# An antibody Fv against a DUF2283 protein

The starting design is an antibody Fv that lies across the strands and loops of a DUF2283 domain-containing protein from Actinomycetes.

Target: MRLRHDPQANAAYLEFRAIEPGEGSVKLPVDGGDGDVPALLRFAESGELLGVELLDAERQIPQALRDSMG

Starting design: VH: EVQLVESGGGLVQPGGSLRLSCAASGYNFNHGVINWVRQAPGKGLEWMGWIFPALLLIIYADSVKGRFTFSLDTSKSTAYLQMNSLRAEDTAVYYCARFLPDSPDSYWGQGTLVTVSS VL: DIQMTQSPSSLSASVGDRVTITCKASQNIHNYLAWYQQKPGKAPKALIYSASSLQSGVPYRFSGSGSGTDFTLTISSLQPEDFATYYCQQLLKFPYTFGQGTKVEIK

Residues marked HC (heavy chain) or LC (light chain) belong to the antibody, numbered sequentially along each chain. Unmarked residues are the target's. Every structure and binding change here comes from a computer model, and none has been observed experimentally.

HC CDR-H2 covers a hydrophobic patch of Val26, Leu28 and Phe43. In CDR-H3, HC Arg98 pairs with Glu45 and HC Asp102 with Lys27. The light chain reaches Pro29, Leu40 and the loop around Val37. Each variant is made from, and compared with, the baseline: the best design so far.

## The hydrophobic patch and its edges

The first variant combines HC Phe52His and HC Leu55Val. The phenylalanine rests on Val26, Phe43 and Glu45, and the leucine on Phe43. The result is a large predicted loss, with no reliable placement on the target. A more polar ring and a shorter side chain probably cover the patch less well.

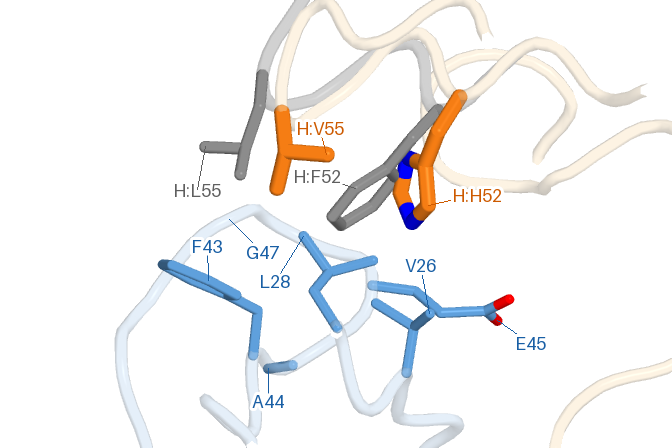
HC Phe52His and HC Leu55Val near Val26, Leu28 and Phe43, with old side chains gray, new ones orange and target residues blue. These views use one predicted model apiece and draw its polar contacts as dashes; a bond that most other predictions lack is treated as absent in the text.

HC Asp102Glu and LC Lys93Arg alter the partner of Lys27 and a lysine that touches Val37 and hydrogen-bonds to the Gly35 backbone. Predicted binding is essentially unchanged, and the baseline stays. The glutamate keeps the salt bridge, while the arginine trades the hydrogen bond for packing on Gly35. Both preserve charge, which may explain the tolerance.

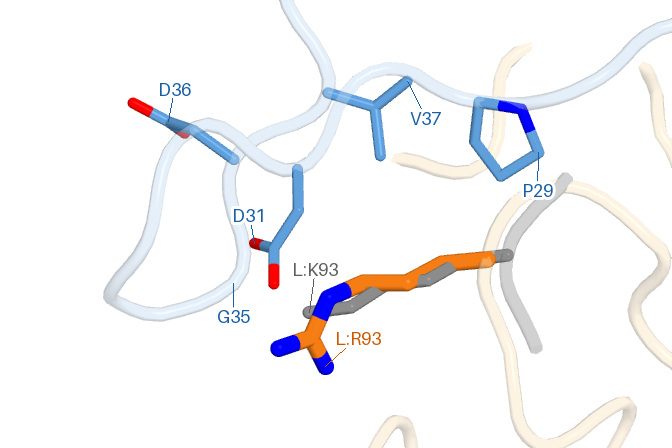
LC Lys93Arg beside Gly35, Asp36 and Val37.

HC His31Gly removes a ring lying against Glu45 and Ser46, and HC Leu55Phe enlarges the residue on Phe43. Together they give a predicted gain and become the baseline. The glycine only grazes Glu45, but the phenylalanine spans Leu28, Phe43 and Gly47, as HC Phe52 leaves Phe43. Broader hydrophobic coverage may help, although either edit could be responsible.

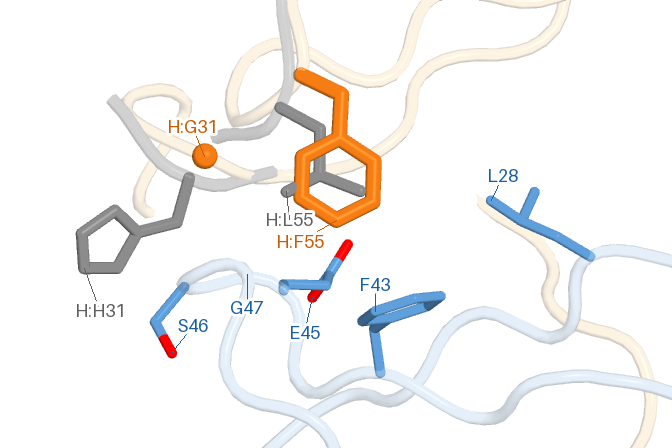
HC Leu55Phe and HC His31Gly with Leu28, Phe43, Glu45 and Ser46.

## Glu45 and Pro29

HC Gly32Asn, HC Val33Leu and HC Arg98Asn all lie near Glu45. The glycine brushes it, the valine makes a backbone hydrogen bond with it, and the arginine forms the salt bridge. A large predicted loss follows, and the model finds no dependable pose. Losing the charge pair is a plausible cause, as is added bulk in CDR-H1.

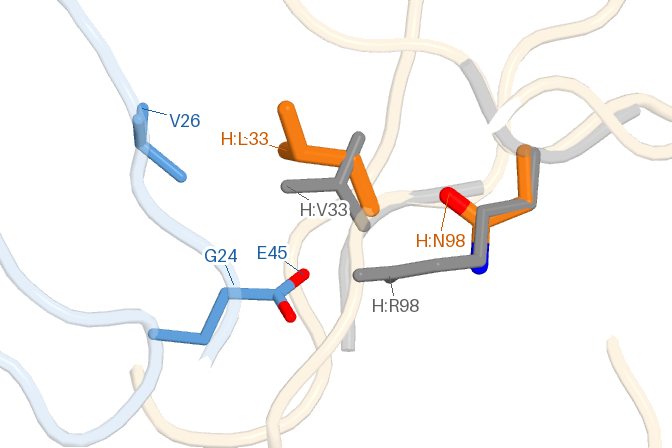
HC Val33Leu and HC Arg98Asn near Val26 and Glu45, overlaid on the earlier design's pose.

LC Phe94Tyr adds a hydroxyl to the ring that meets Leu28 and Pro29. This single edit brings a predicted gain and is carried forward. The tyrosine packs only on Pro29, while the heavy chain resettles: HC Val33 and HC Leu100 reach Val26, HC Phe52 reaches Leu28, and HC Val33 gives up its bond to Glu45. The hydroxyl shows no target hydrogen bond, so the benefit may be indirect.

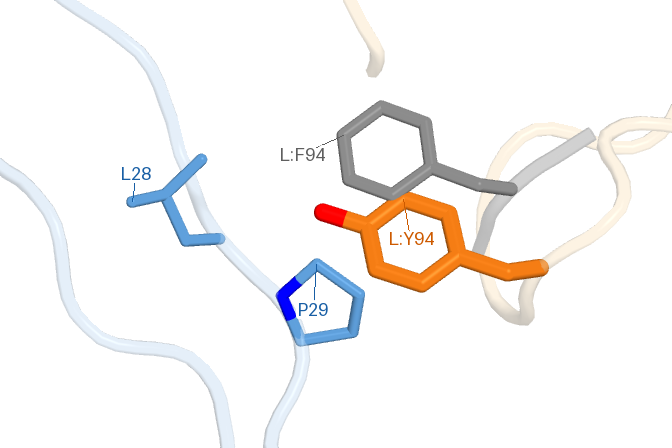
LC Phe94Tyr beside Leu28 and Pro29.

## The Val37 loop and the heavy-chain loops

HC Val33Ile enlarges a residue on Val26. LC Lys93Tyr replaces a lysine that now hydrogen-bonds to the Gly33 and Gly35 backbones and touches Val37. The pair produces a large predicted loss. The isoleucine stays on Val26, the tyrosine lies along Gly35, Asp36 and Val37 without those bonds, and HC Asp102 loses a salt bridge it had formed with Arg42. Lost polar contacts or crowding at Val26 could each contribute.

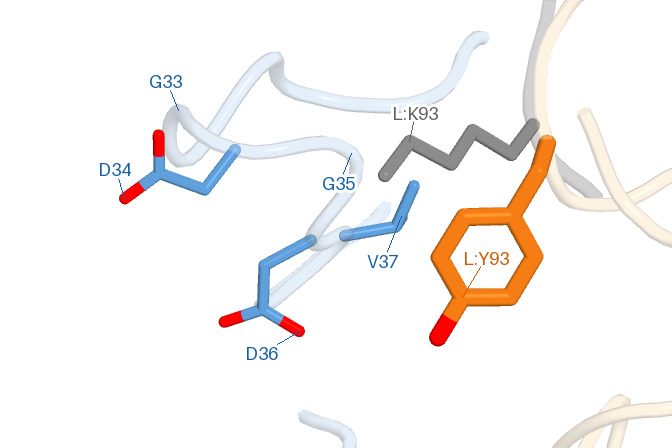
LC Lys93Tyr along the loop from Gly33 to Val37.

Next come HC Gly32Met, HC Phe52Arg and HC Phe55Trp. The glycine skims Glu45, HC Phe52 covers Val26, Leu28 and Glu45, and HC Phe55 meets Phe43 and Gly47. The predicted loss is large, leaving no trustworthy complex. Burying a charge against the hydrophobic patch is likely costly, and the other enlargements may add strain.

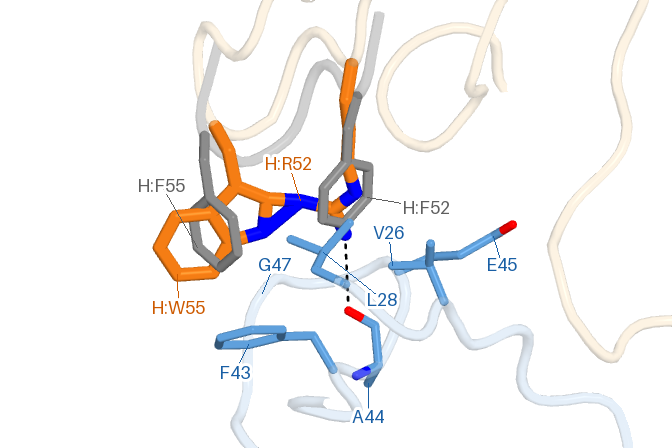
HC Phe52Arg and HC Phe55Trp with Val26, Leu28, Phe43 and Gly47.

HC Gly32Leu, HC Val33Leu and HC Pro101Ile add hydrophobic bulk. The old residues respectively graze Glu45, pack on Val26, and lightly touch Val26 and Lys27. This variant suffers a large predicted loss. HC Leu32 finds no steady partner, HC Leu33 remains on Val26, and HC Ile101 packs on Lys27. These contacts do little to explain the drop, though CDR-H1 may be distorted.

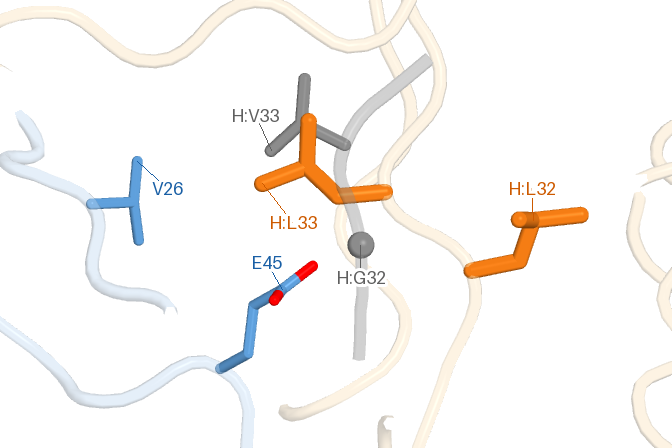
HC Val33Leu and HC Gly32Leu near Val26 and Glu45.

HC Gly32Arg, HC Phe55Trp and LC Leu92His change the glycine near Glu45, the ring on Phe43 and Gly47, and a leucine against Val37 and Leu40. They bring a large predicted loss and an uncertain pose. Histidine is probably a poorer partner for those aliphatic residues, but its effect cannot be separated from the others.

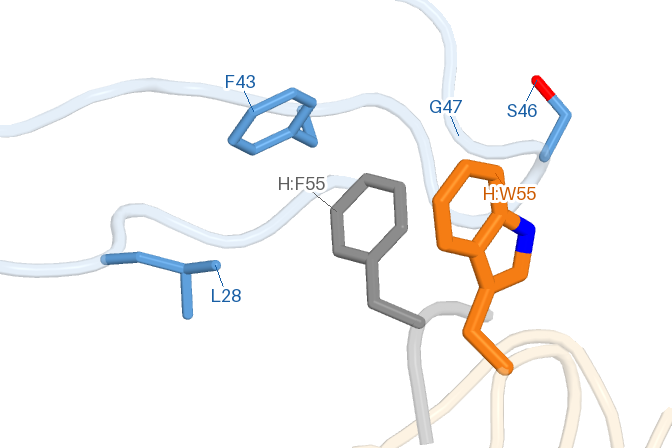
HC Phe55Trp near Leu28, Phe43 and Gly47, overlaid on the earlier design's pose.

## CDR-H3 and the Ser25–Lys27 strand

HC Gly32Leu and HC Arg98Lys alter the light touch and the salt bridge at Glu45, while HC Asp102Tyr replaces the partner of Lys27 and Arg42. The model predicts a large loss and cannot place the antibody reliably. Tyrosine cannot balance those two positive charges, a likely cost, and lysine may not reproduce arginine's geometry.

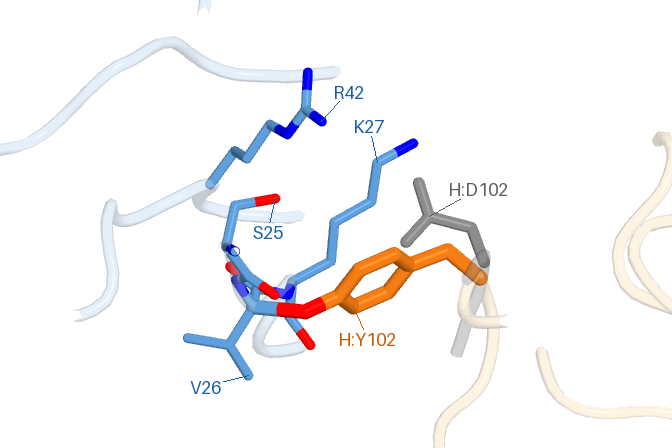
HC Asp102Tyr beside Lys27 and Arg42.

HC Ala54Thr, HC Leu100Gln and HC Pro101Gln introduce polar side chains. The alanine sits loosely by Glu45 and Gly47, the leucine packs on Val26, and the proline brushes Val26 and Lys27. A predicted gain makes this the new baseline. Each new residue hydrogen-bonds to target backbone: HC Thr54 at Glu45, HC Gln100 at Ser25 and HC Gln101 at Lys27. The glutamines also pack on Val26 and Lys27 respectively. Satisfying exposed backbone groups probably outweighs lost packing elsewhere, including HC Trp50 on Leu28.

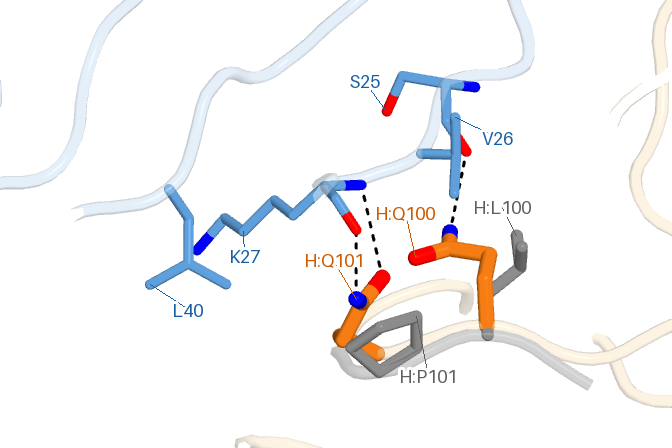
HC Leu100Gln and HC Pro101Gln along Ser25, Val26 and Lys27.

## Rings around the interface

HC Phe55Leu and LC His30Ser remove rings, the first lying on Leu28, Phe43 and Gly47 and the second on Leu55. The outcome is a predicted loss. The new leucine keeps only Phe43, and the serine has no lasting contact. Reduced packing is the likely cause, though either site could account for it.

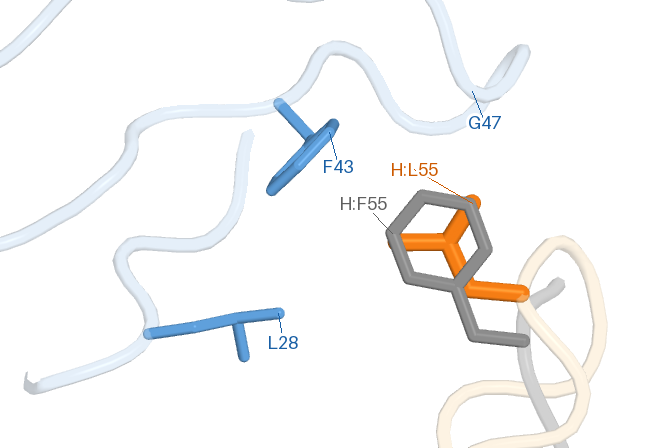
HC Phe55Leu with Leu28, Phe43 and Gly47.

LC Tyr32His changes a ring that touches Leu40 and hydrogen-bonds to Lys27 and Glu53, while LC Lys93Gly removes a side chain on Val37. Predicted binding holds level, so the baseline stands. The histidine keeps the Glu53 bond and packs on Lys27 and Leu40, and HC Gln100 gains a bond to Glu45. The glycine makes little contact, suggesting the lysine is dispensable here.

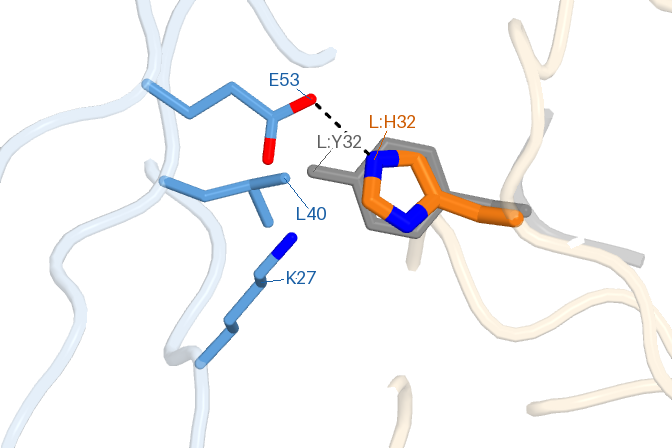
LC Tyr32His among Lys27, Leu40 and Glu53.

HC Gly32Tyr adds a ring where the glycine grazes Glu45, and LC Tyr94Thr takes one away from Pro29. A predicted loss results. The new tyrosine packs on Glu45, so a large residue can fit there, but the threonine makes no steady contact. Uncovering Pro29 may be the cost, along with lost heavy-chain contacts at Val26.

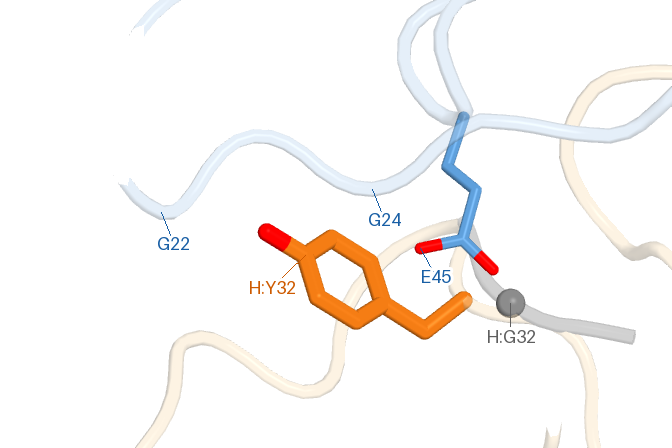
HC Gly32Tyr near Gly22, Gly24 and Glu45.

HC Thr54Ser trims the residue bonded to the Glu45 backbone, and HC Phe55Leu shrinks the cover over Leu28, Phe43 and Gly47. There is no clear predicted change, and the baseline is kept. The serine retains the bond and touches Ser46, while the leucine holds Phe43 and Gly47. Leucine can evidently serve here, which suggests that LC His30Ser contributed to the earlier loss.

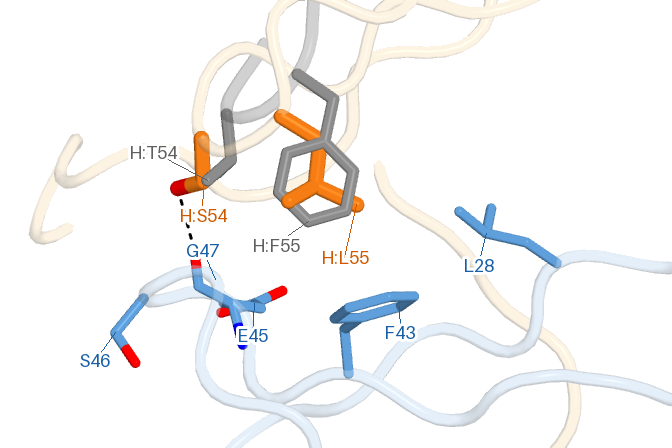
HC Phe55Leu and HC Thr54Ser with Phe43, Glu45, Ser46 and Gly47.

## What this target wants

The best design carries HC His31Gly, HC Ala54Thr, HC Leu55Phe, HC Leu100Gln, HC Pro101Gln and LC Phe94Tyr. It shows a large predicted gain over the start, with a confidently modelled interface.

Final design: VH: EVQLVESGGGLVQPGGSLRLSCAASGYNFNGGVINWVRQAPGKGLEWMGWIFPTFLLIIYADSVKGRFTFSLDTSKSTAYLQMNSLRAEDTAVYYCARFQQDSPDSYWGQGTLVTVSS VL: DIQMTQSPSSLSASVGDRVTITCKASQNIHNYLAWYQQKPGKAPKALIYSASSLQSGVPYRFSGSGSGTDFTLTISSLQPEDFATYYCQQLLKYPYTFGQGTKVEIK

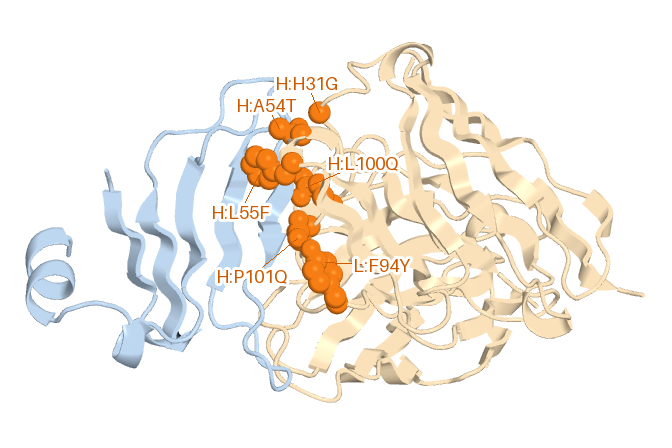
The final complex, with the target pale blue, the binder pale orange and side chains that differ from the start as orange spheres.

The predictions favor hydrophobic cover over Val26, Leu28 and Phe43, with phenylalanine at HC 52 and phenylalanine or leucine at HC 55, beside the unedited HC Trp50 and HC Leu57. Around that patch they favor arginine at HC 98 for Glu45 and an acid at HC 102 for Lys27 and Arg42. A small hydroxyl side chain at HC 54 and glutamines at HC 100 and HC 101 suit the exposed backbone.

On the light chain, the favored residues are tyrosine at LC 94 against Pro29, leucine at LC 92 against Val37 and Leu40, histidine at LC 30 against Leu55, and a hydrogen-bonding ring at LC 32 for Glu53. LC 93 tolerates lysine, arginine or glycine.

The predictions argue against polar residues at HC 52, tryptophan at HC 55, removing either charged anchor, and enlarging HC Gly32 or HC Val33. Each of these appears only alongside other edits, so its individual cost remains uncertain.